Side-chain edits to a minibinder against a leucine-binding protein domain

The starting design was an 83-residue helical minibinder that laid its first and third helices against a largely helical face of its target, a leucine-binding protein domain-containing protein. All structures and outcomes described here were computed, and none has been checked by experiment.

The target sequence, which may be one domain of the protein: MNTVQHVLDVDPSLESEMLTLIALMKQNKPAIHDIVIGCSRHEAYIHTAYQFKALWEAYGGPFSDGGQVLAVVDWNEHSKSFNKYIRRIERHNPDAFVALGSTEGFEQIMRRLHRITDIKAHRTYVMSTLASQSMINSGGMFIFEGMQGVTPFGHNFVVESGMLQVK

The starting binder: SRQEREIASLLQVIALYREADAQSDPRDPAVQAALLEKSKAVFADAGFEDKAGVEELLTRILTLFVEGDAFFRRYKENGNEYQ

Predicted starting complex, target first:
């Protein structure tokens, strides 16, 4: 018997994590209003991405009058080319890129964003499944530098000198 | 801190929505009105009493939750594919 899924039918700790990340983003200078959300193409991650969208549009922005989600971009983790996803993210010229999902596809996204766009890691905010030192190590020295996020325990982190630094 | 109280208040509002959704139809205007009043009380108890701004925020949140649930209902009906 299938339970109908709701936008709020997620782990309460995940909701707290999303609100903590939004609070971090609301403090940023320059201000973040318009974002693109990226995620792995998996039902659970897509569900979380749209919950983040709802929360950002309701509560986001420096004035709490609601931010704007310009697109939700989901990628196939095993795609042979990530160029189409890069174009979908970049064409909106967002203030920030917010990401969640599995590390393999995300690494491919960030490598390409780093090389060919102005959307660098210091404009990227991630949920805890991407708070991975092993991904950072395998991705090369500077691809993730400045990336920020929230740990599963509710602490902010920033990538500095190739290391996850819990704040 | 103020940020911690704000997050906690928002989490309580989310919990109130879940409760209302489990017990009734959140699209019903009477349910929405009661939920809005409960949510305003949560913010007031936490010290956030800008009535106009708080009511506007909470109305947006509740509207977006209802719309999100409708989206995921259609998503599930379509075999987990976007339309």

On binder helix 1, I7, L10 and L11 gathered around target L19, E6 hydrogen-bonded to target Y59, and R18 formed a salt bridge with target E15. On helix 3, R60, I61 and L64 surrounded target A58, with L57 against target Y59 and F65 against target L55. Farther along, binder F71, F72 and K76 followed the target helix from Y50 to E43, and Y82 in the binder's tail rested on target I46. Each variant was made from, and compared with, the best design so far, called the template.

The first variant combined R18N with L64W and was computed to be strongly unfavorable. In the template, binder R18 paired with target E15, while L64 lay across target A54, E57 and A58. The variant could not be placed reliably on the target, so it offered no new contacts to read. An indole may be too bulky where a leucine sits close against the alanines of a helix, but the two edits were not separated.

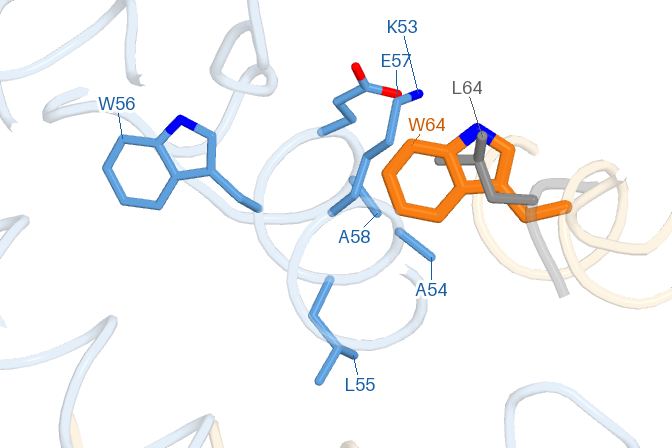
L64W, with the variant laid onto the template's pose, showing the old side chain in gray, the new one in orange and target residues K53 to A58 in blue. Dashes in these pictures mark polar contacts in a single prediction; the text counts only contacts that most of the models share.

F65L, on helix 3, was computed to be highly favorable, and this variant became the template. The phenylalanine had rested on target L55, whereas the leucine only grazed target A54 and L55. The binder also shifted, bringing its I61 against target L55. A reasonable inference is that the rigid ring had propped the surfaces apart, and that a smaller side chain let its neighbors settle. Less contact at one position can therefore go with a better predicted interface overall.

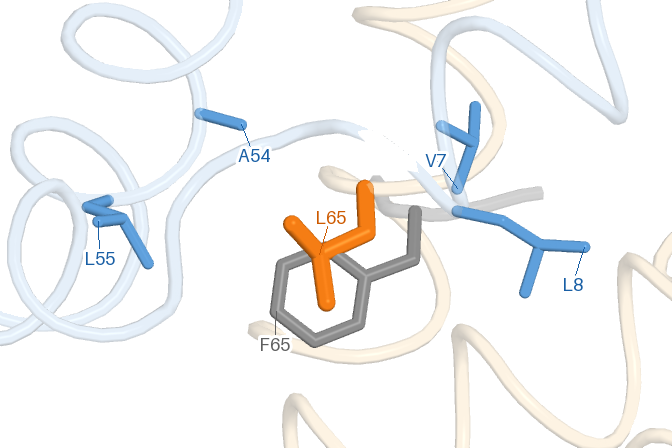
F65L beside target A54 and L55, with V7 and L8 also drawn.

Together, E49T and F71E were computed to be favorable, and both were carried forward. Binder position 49 lay in a loop and made no lasting contact as either residue. At position 71 on helix 3, glutamate kept the phenylalanine's contact with target Y50 and added packing and a salt bridge with target K53. Its methylenes can lie against a ring while its carboxylate meets a lysine, which makes F71E the likelier contributor, although it was not tried alone.

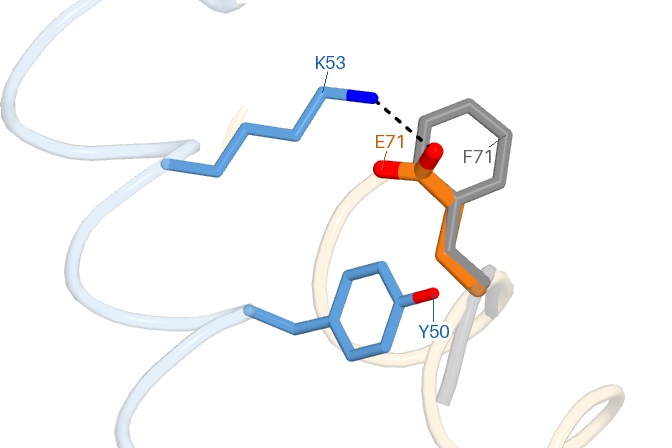
F71E with target Y50 and K53.

For R60Y, the computed result was very unfavorable. From helix 3, the arginine had hydrogen-bonded to the backbone of target A58 and S64 and leaned on target A58 and D65. Tyrosine retained only the packing on A58. Binder L57 also lost target Y59 and binder I61 lost target L55, though R18 gained packing on target E15. A guanidinium on a flexible chain can donate hydrogen bonds in several directions, and the phenol probably could not replace that hold on the end of the target helix.

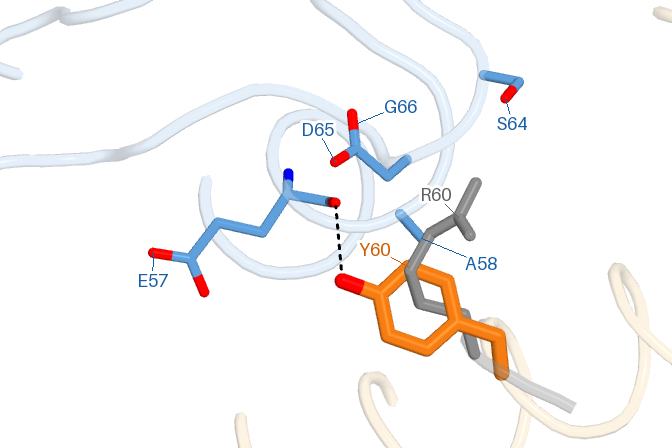
R60Y with target E57, A58, S64, D65 and G66.

The charge reversal D21K was computed to be neutral and was not kept. Neither aspartate nor lysine at this helix 1 position engaged the target consistently, so the charge presumably had little to act on.

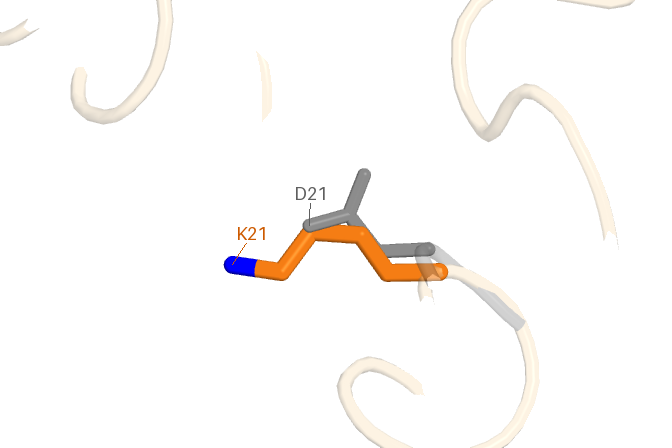
D21K, with no target residue near enough to be drawn.

Pairing E19G with Q83E made no appreciable computed difference, and the template stayed. Binder position 19 on helix 1 and position 83 at the end of the tail had no persistent target contact before or after. Glycine tends to destabilize helices, but no such cost was evident in this comparison.

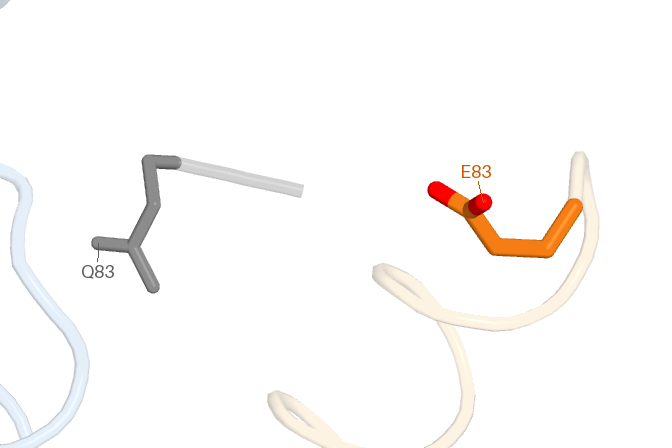
Q83E, with the old binder laid onto the new pose and no target residue within drawing range.

The variant carrying I61L and E81P was computed to be favorable and took over as the template. On helix 3, isoleucine had touched target L55 and A58, and leucine kept only A58. In the tail, proline brushed target Y50, where glutamate had had no regular partner. The gains appeared beside it: binder N80 hydrogen-bonded to the backbone of target V72, and binder Y82 settled on A71 and V72 in a target strand. Proline restricts the backbone and may have held the tail in a suitable shape, though the benefit cannot be assigned to either edit alone.

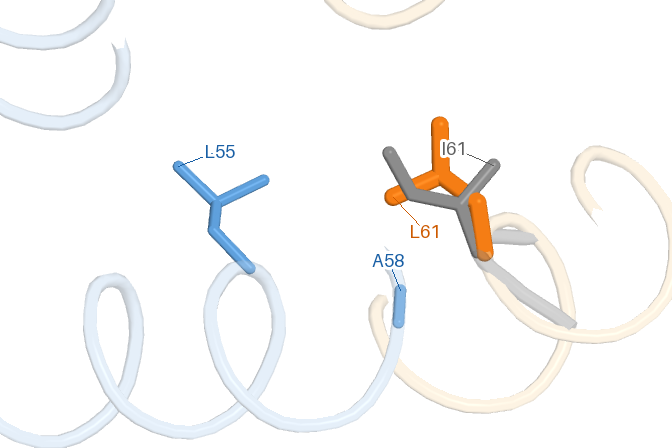
I61L next to target L55 and A58.

G68M came out as neutral in the computation and was left behind. The helix 3 glycine had scarcely reached target Y50, while methionine spread across target Y50, Q51 and A54. Binder R18 regained its salt bridge with target E15, and binder E71 lost its packing on target K53. There was evidently room for a side chain here, but filling it brought no net predicted benefit.

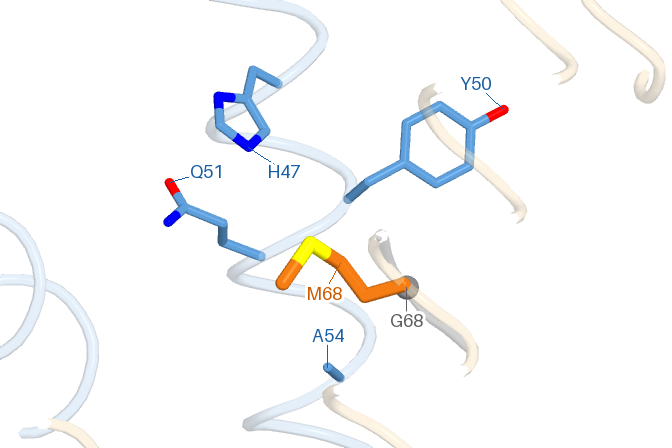
G68M among target H47, Y50, Q51 and A54.

The tail edits N80S and Y82F were computed to be neither favorable nor unfavorable, leaving the template in place. Serine kept the asparagine's hydrogen bond to target D74 but lost the packing there and the bond to the target V72 backbone. Phenylalanine exchanged the tyrosine's contacts with target Y50, A71 and V72 for target V73 and R88, including a backbone hydrogen bond to R88. Binder Y75 lost its packing on target Y50 and D74. The tail seems to have found another arrangement of similar worth.

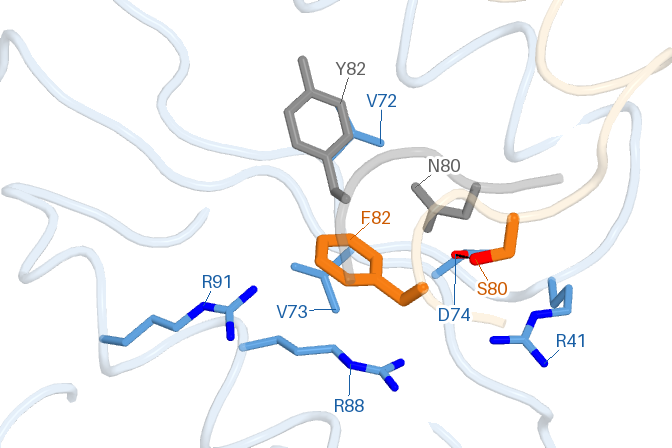
N80S and Y82F, with the old binder laid onto the new pose, near target V72, V73, D74 and R88.

Combining R60Y with Y82M was computed to be strongly unfavorable. Tyrosine at binder position 60 again touched only target A58, without the arginine's hydrogen bonds, and binder L57 again came off target Y59. In the tail, methionine held none of the tyrosine's contacts with target Y50, A71 and V72, and N80 lost its packing on target D74. R60Y alone had been very costly on an earlier template and could account for this result, so the cost of Y82M remained uncertain.

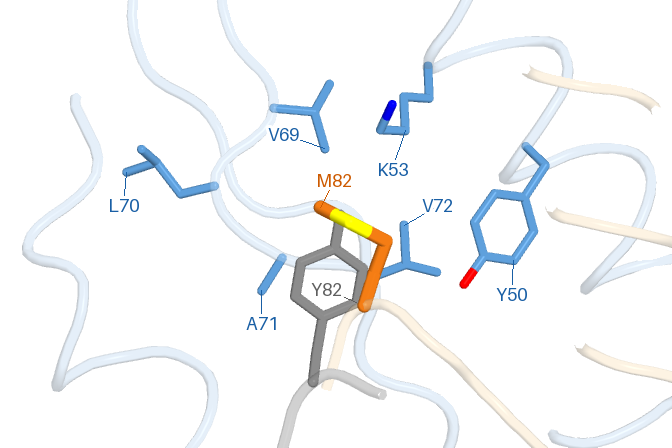
Y82M with target Y50, K53 and the stretch from V69 to V72.

With R18L, the computed outcome was essentially unchanged, and the edit was not adopted. In this template the helix 1 arginine only skimmed target Q51, and leucine only skimmed target E15. The salt bridge from R18 to target E15 came and went among the variants and appears to have been dispensable. That casts more suspicion on L64W in the first variant, although both the template and the replacement at position 18 differed.

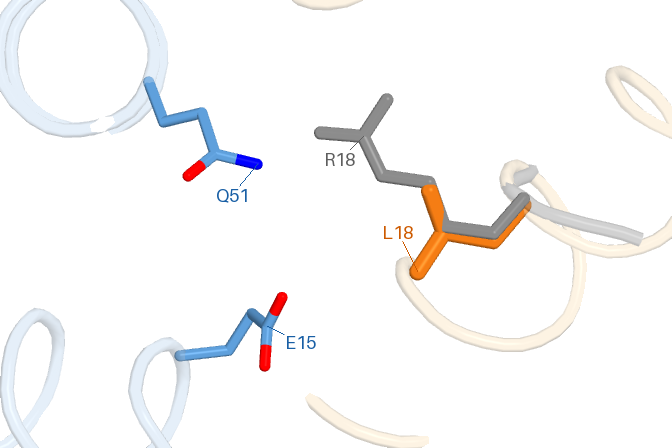
R18L with target E15 and Q51.

E6N and L57K, made together, were computed to be unfavorable. Glutamate on helix 1 had both lain against target Y59 and hydrogen-bonded to it, and the shorter asparagine had no stable contact. Lysine on helix 3 still touched target Y59 and also reached target S64. Nearby, binder R60 moved its hydrogen bonds from the backbone of target A58 and S64 to that of E57 and D65, and lost its packing on D65. The cost could reflect the lost hold on Y59, a new positive charge displacing R60, or both.

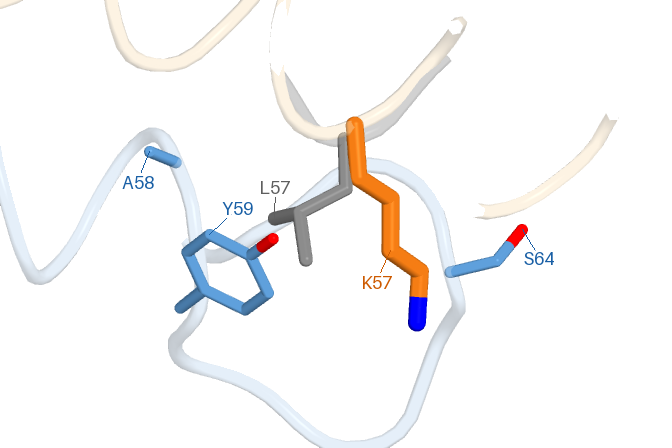
L57K beside target A58, Y59 and S64.

E71M was computed to be neutral, so glutamate stayed. Methionine preserved the packing on target Y50 and K53 without the salt bridge, while binder Y75 lost its packing on target D74. This tempers the earlier reading of F71E: the charge was not essential, and a flexible side chain fitting along the target's tyrosine and lysine may matter as much.

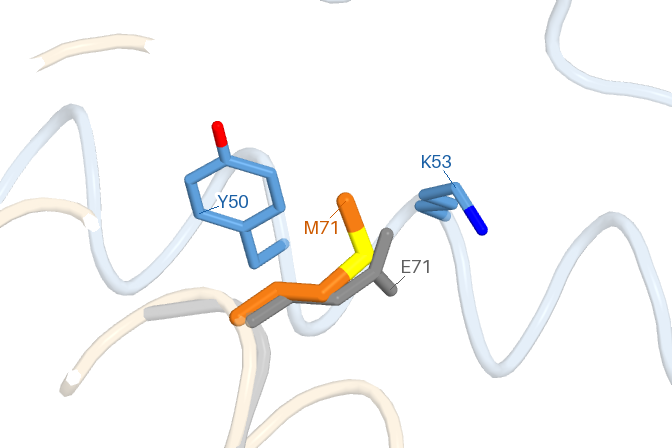
E71M alongside target Y50 and K53.

The computed effect of L65P was severely unfavorable. Leucine had made only light contact with target A54 and L55, but with proline the binder took a different pose, in which position 65 just reached target K26. Proline lacks the amide hydrogen that a helix needs and probably distorted helix 3, which carried much of the interface. Whatever made leucine preferable to phenylalanine here, it did not extend to every smaller residue.

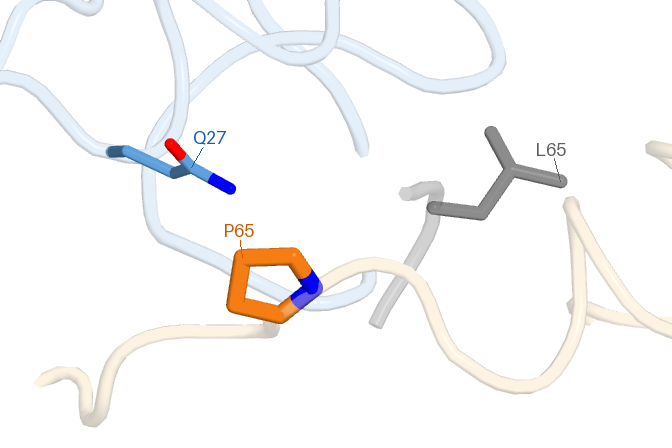
L65P, with the old binder laid onto the new pose and target Q27 drawn.

A variant with I14L and G68S was computed to be on a par with the template and was not retained. On helix 1, leucine met target E15 and L55 just as isoleucine had. Serine on helix 3 turned the glycine's faint contact with target Y50 into a hydrogen bond to its backbone. Binder R18 paired with target E15, and binder Y75 lost its packing on target D74. As with methionine, added contact at position 68 came with no overall gain.

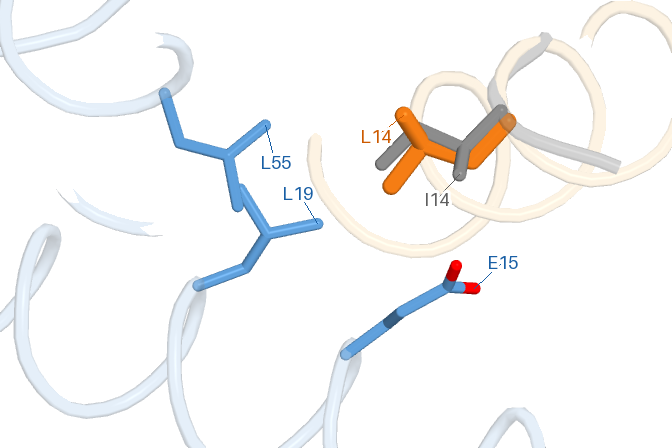
I14L among target E15, L19 and L55.

Shortening the binder's acid through E71D had a neutral computed effect, and the template stood. Aspartate kept the contact with target Y50 and the salt bridge with target K53 but no longer packed along that lysine. Taken with E71M, this suggests that either packing or charge pairing with K53 was enough while Y50 stayed in contact.

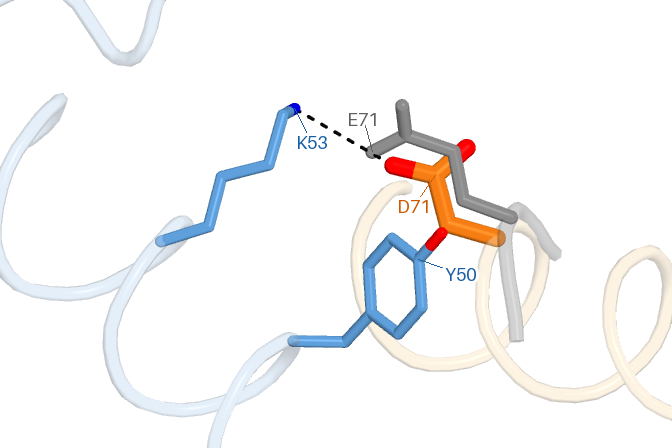
E71D with target Y50 and K53.

Q83D was computed to leave the design about where it was, and it was not kept. The binder's terminal glutamine had made a backbone hydrogen bond to target R91. Aspartate instead lay against target R88 and formed a salt bridge with it, but also came close to the negative charge of target D74. Binder N80 lost its packing on D74, and binder R18 paired with target E15. The attractions and penalties may have roughly cancelled.

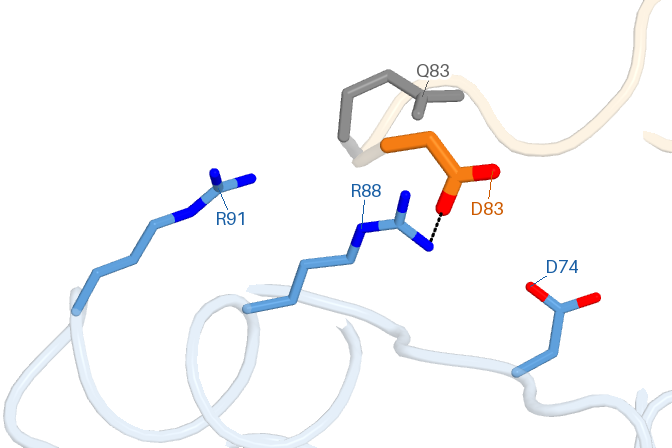
Q83D near target D74, R88 and R91.

The best design overall carried E49T, I61L, F65L, F71E and E81P. It was computed to be far more favorable than the start, and its interface was predicted with confidence.

Its sequence: SRQEREIASLLQVIALYREADAQSDPRDPAVQAALLEKSKAVFADAGFTDKAGVEELLTRLLTLLVEGDAEFRRYKENGNPYQ

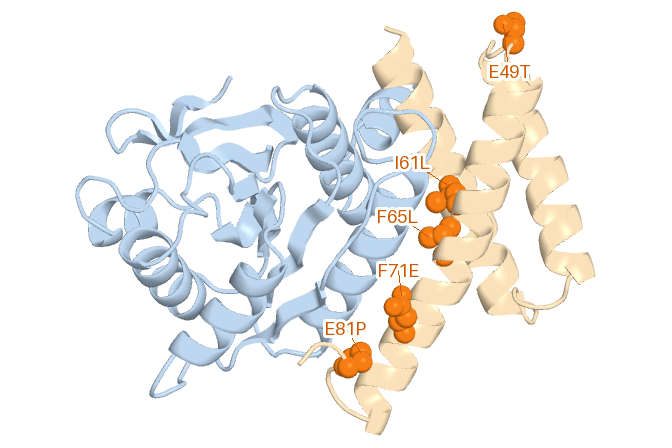
The whole final complex, with the target in pale blue, the binder in pale orange and the side chains that differ from the start as orange spheres.

Against this target, the predictions favor a binder seated closely on the helix bearing target A54, L55, A58 and Y59. The clearest preferences are for arginine at binder position 60, hydrogen-bonding to the backbone of target A58 and S64, and for leucine over phenylalanine or proline at 65. Around them, the favored design has leucines at 57, 61 and 64 and a glutamate at 6 that reaches target Y59, although these were changed only in pairs. Aliphatic side chains at binder 7, 10, 11 and 14 cover the patch around target E15 and L19, and aromatics at 72 and 75 cover target I46 and Y50; of these positions, only 14 was varied.

At binder position 71, the predictions accept glutamate, aspartate or methionine against target Y50 and K53. The tail, with proline at 81, can meet the target strand from A71 to D74 in more than one way, and the substitutions tried at binder 19, 21, 68 and 83, like leucine at 18, made little difference. The predictions argue against tyrosine at 60 and proline at 65 and, less certainly because the edits came in pairs, against tryptophan at 64, lysine at 57 and asparagine at 6.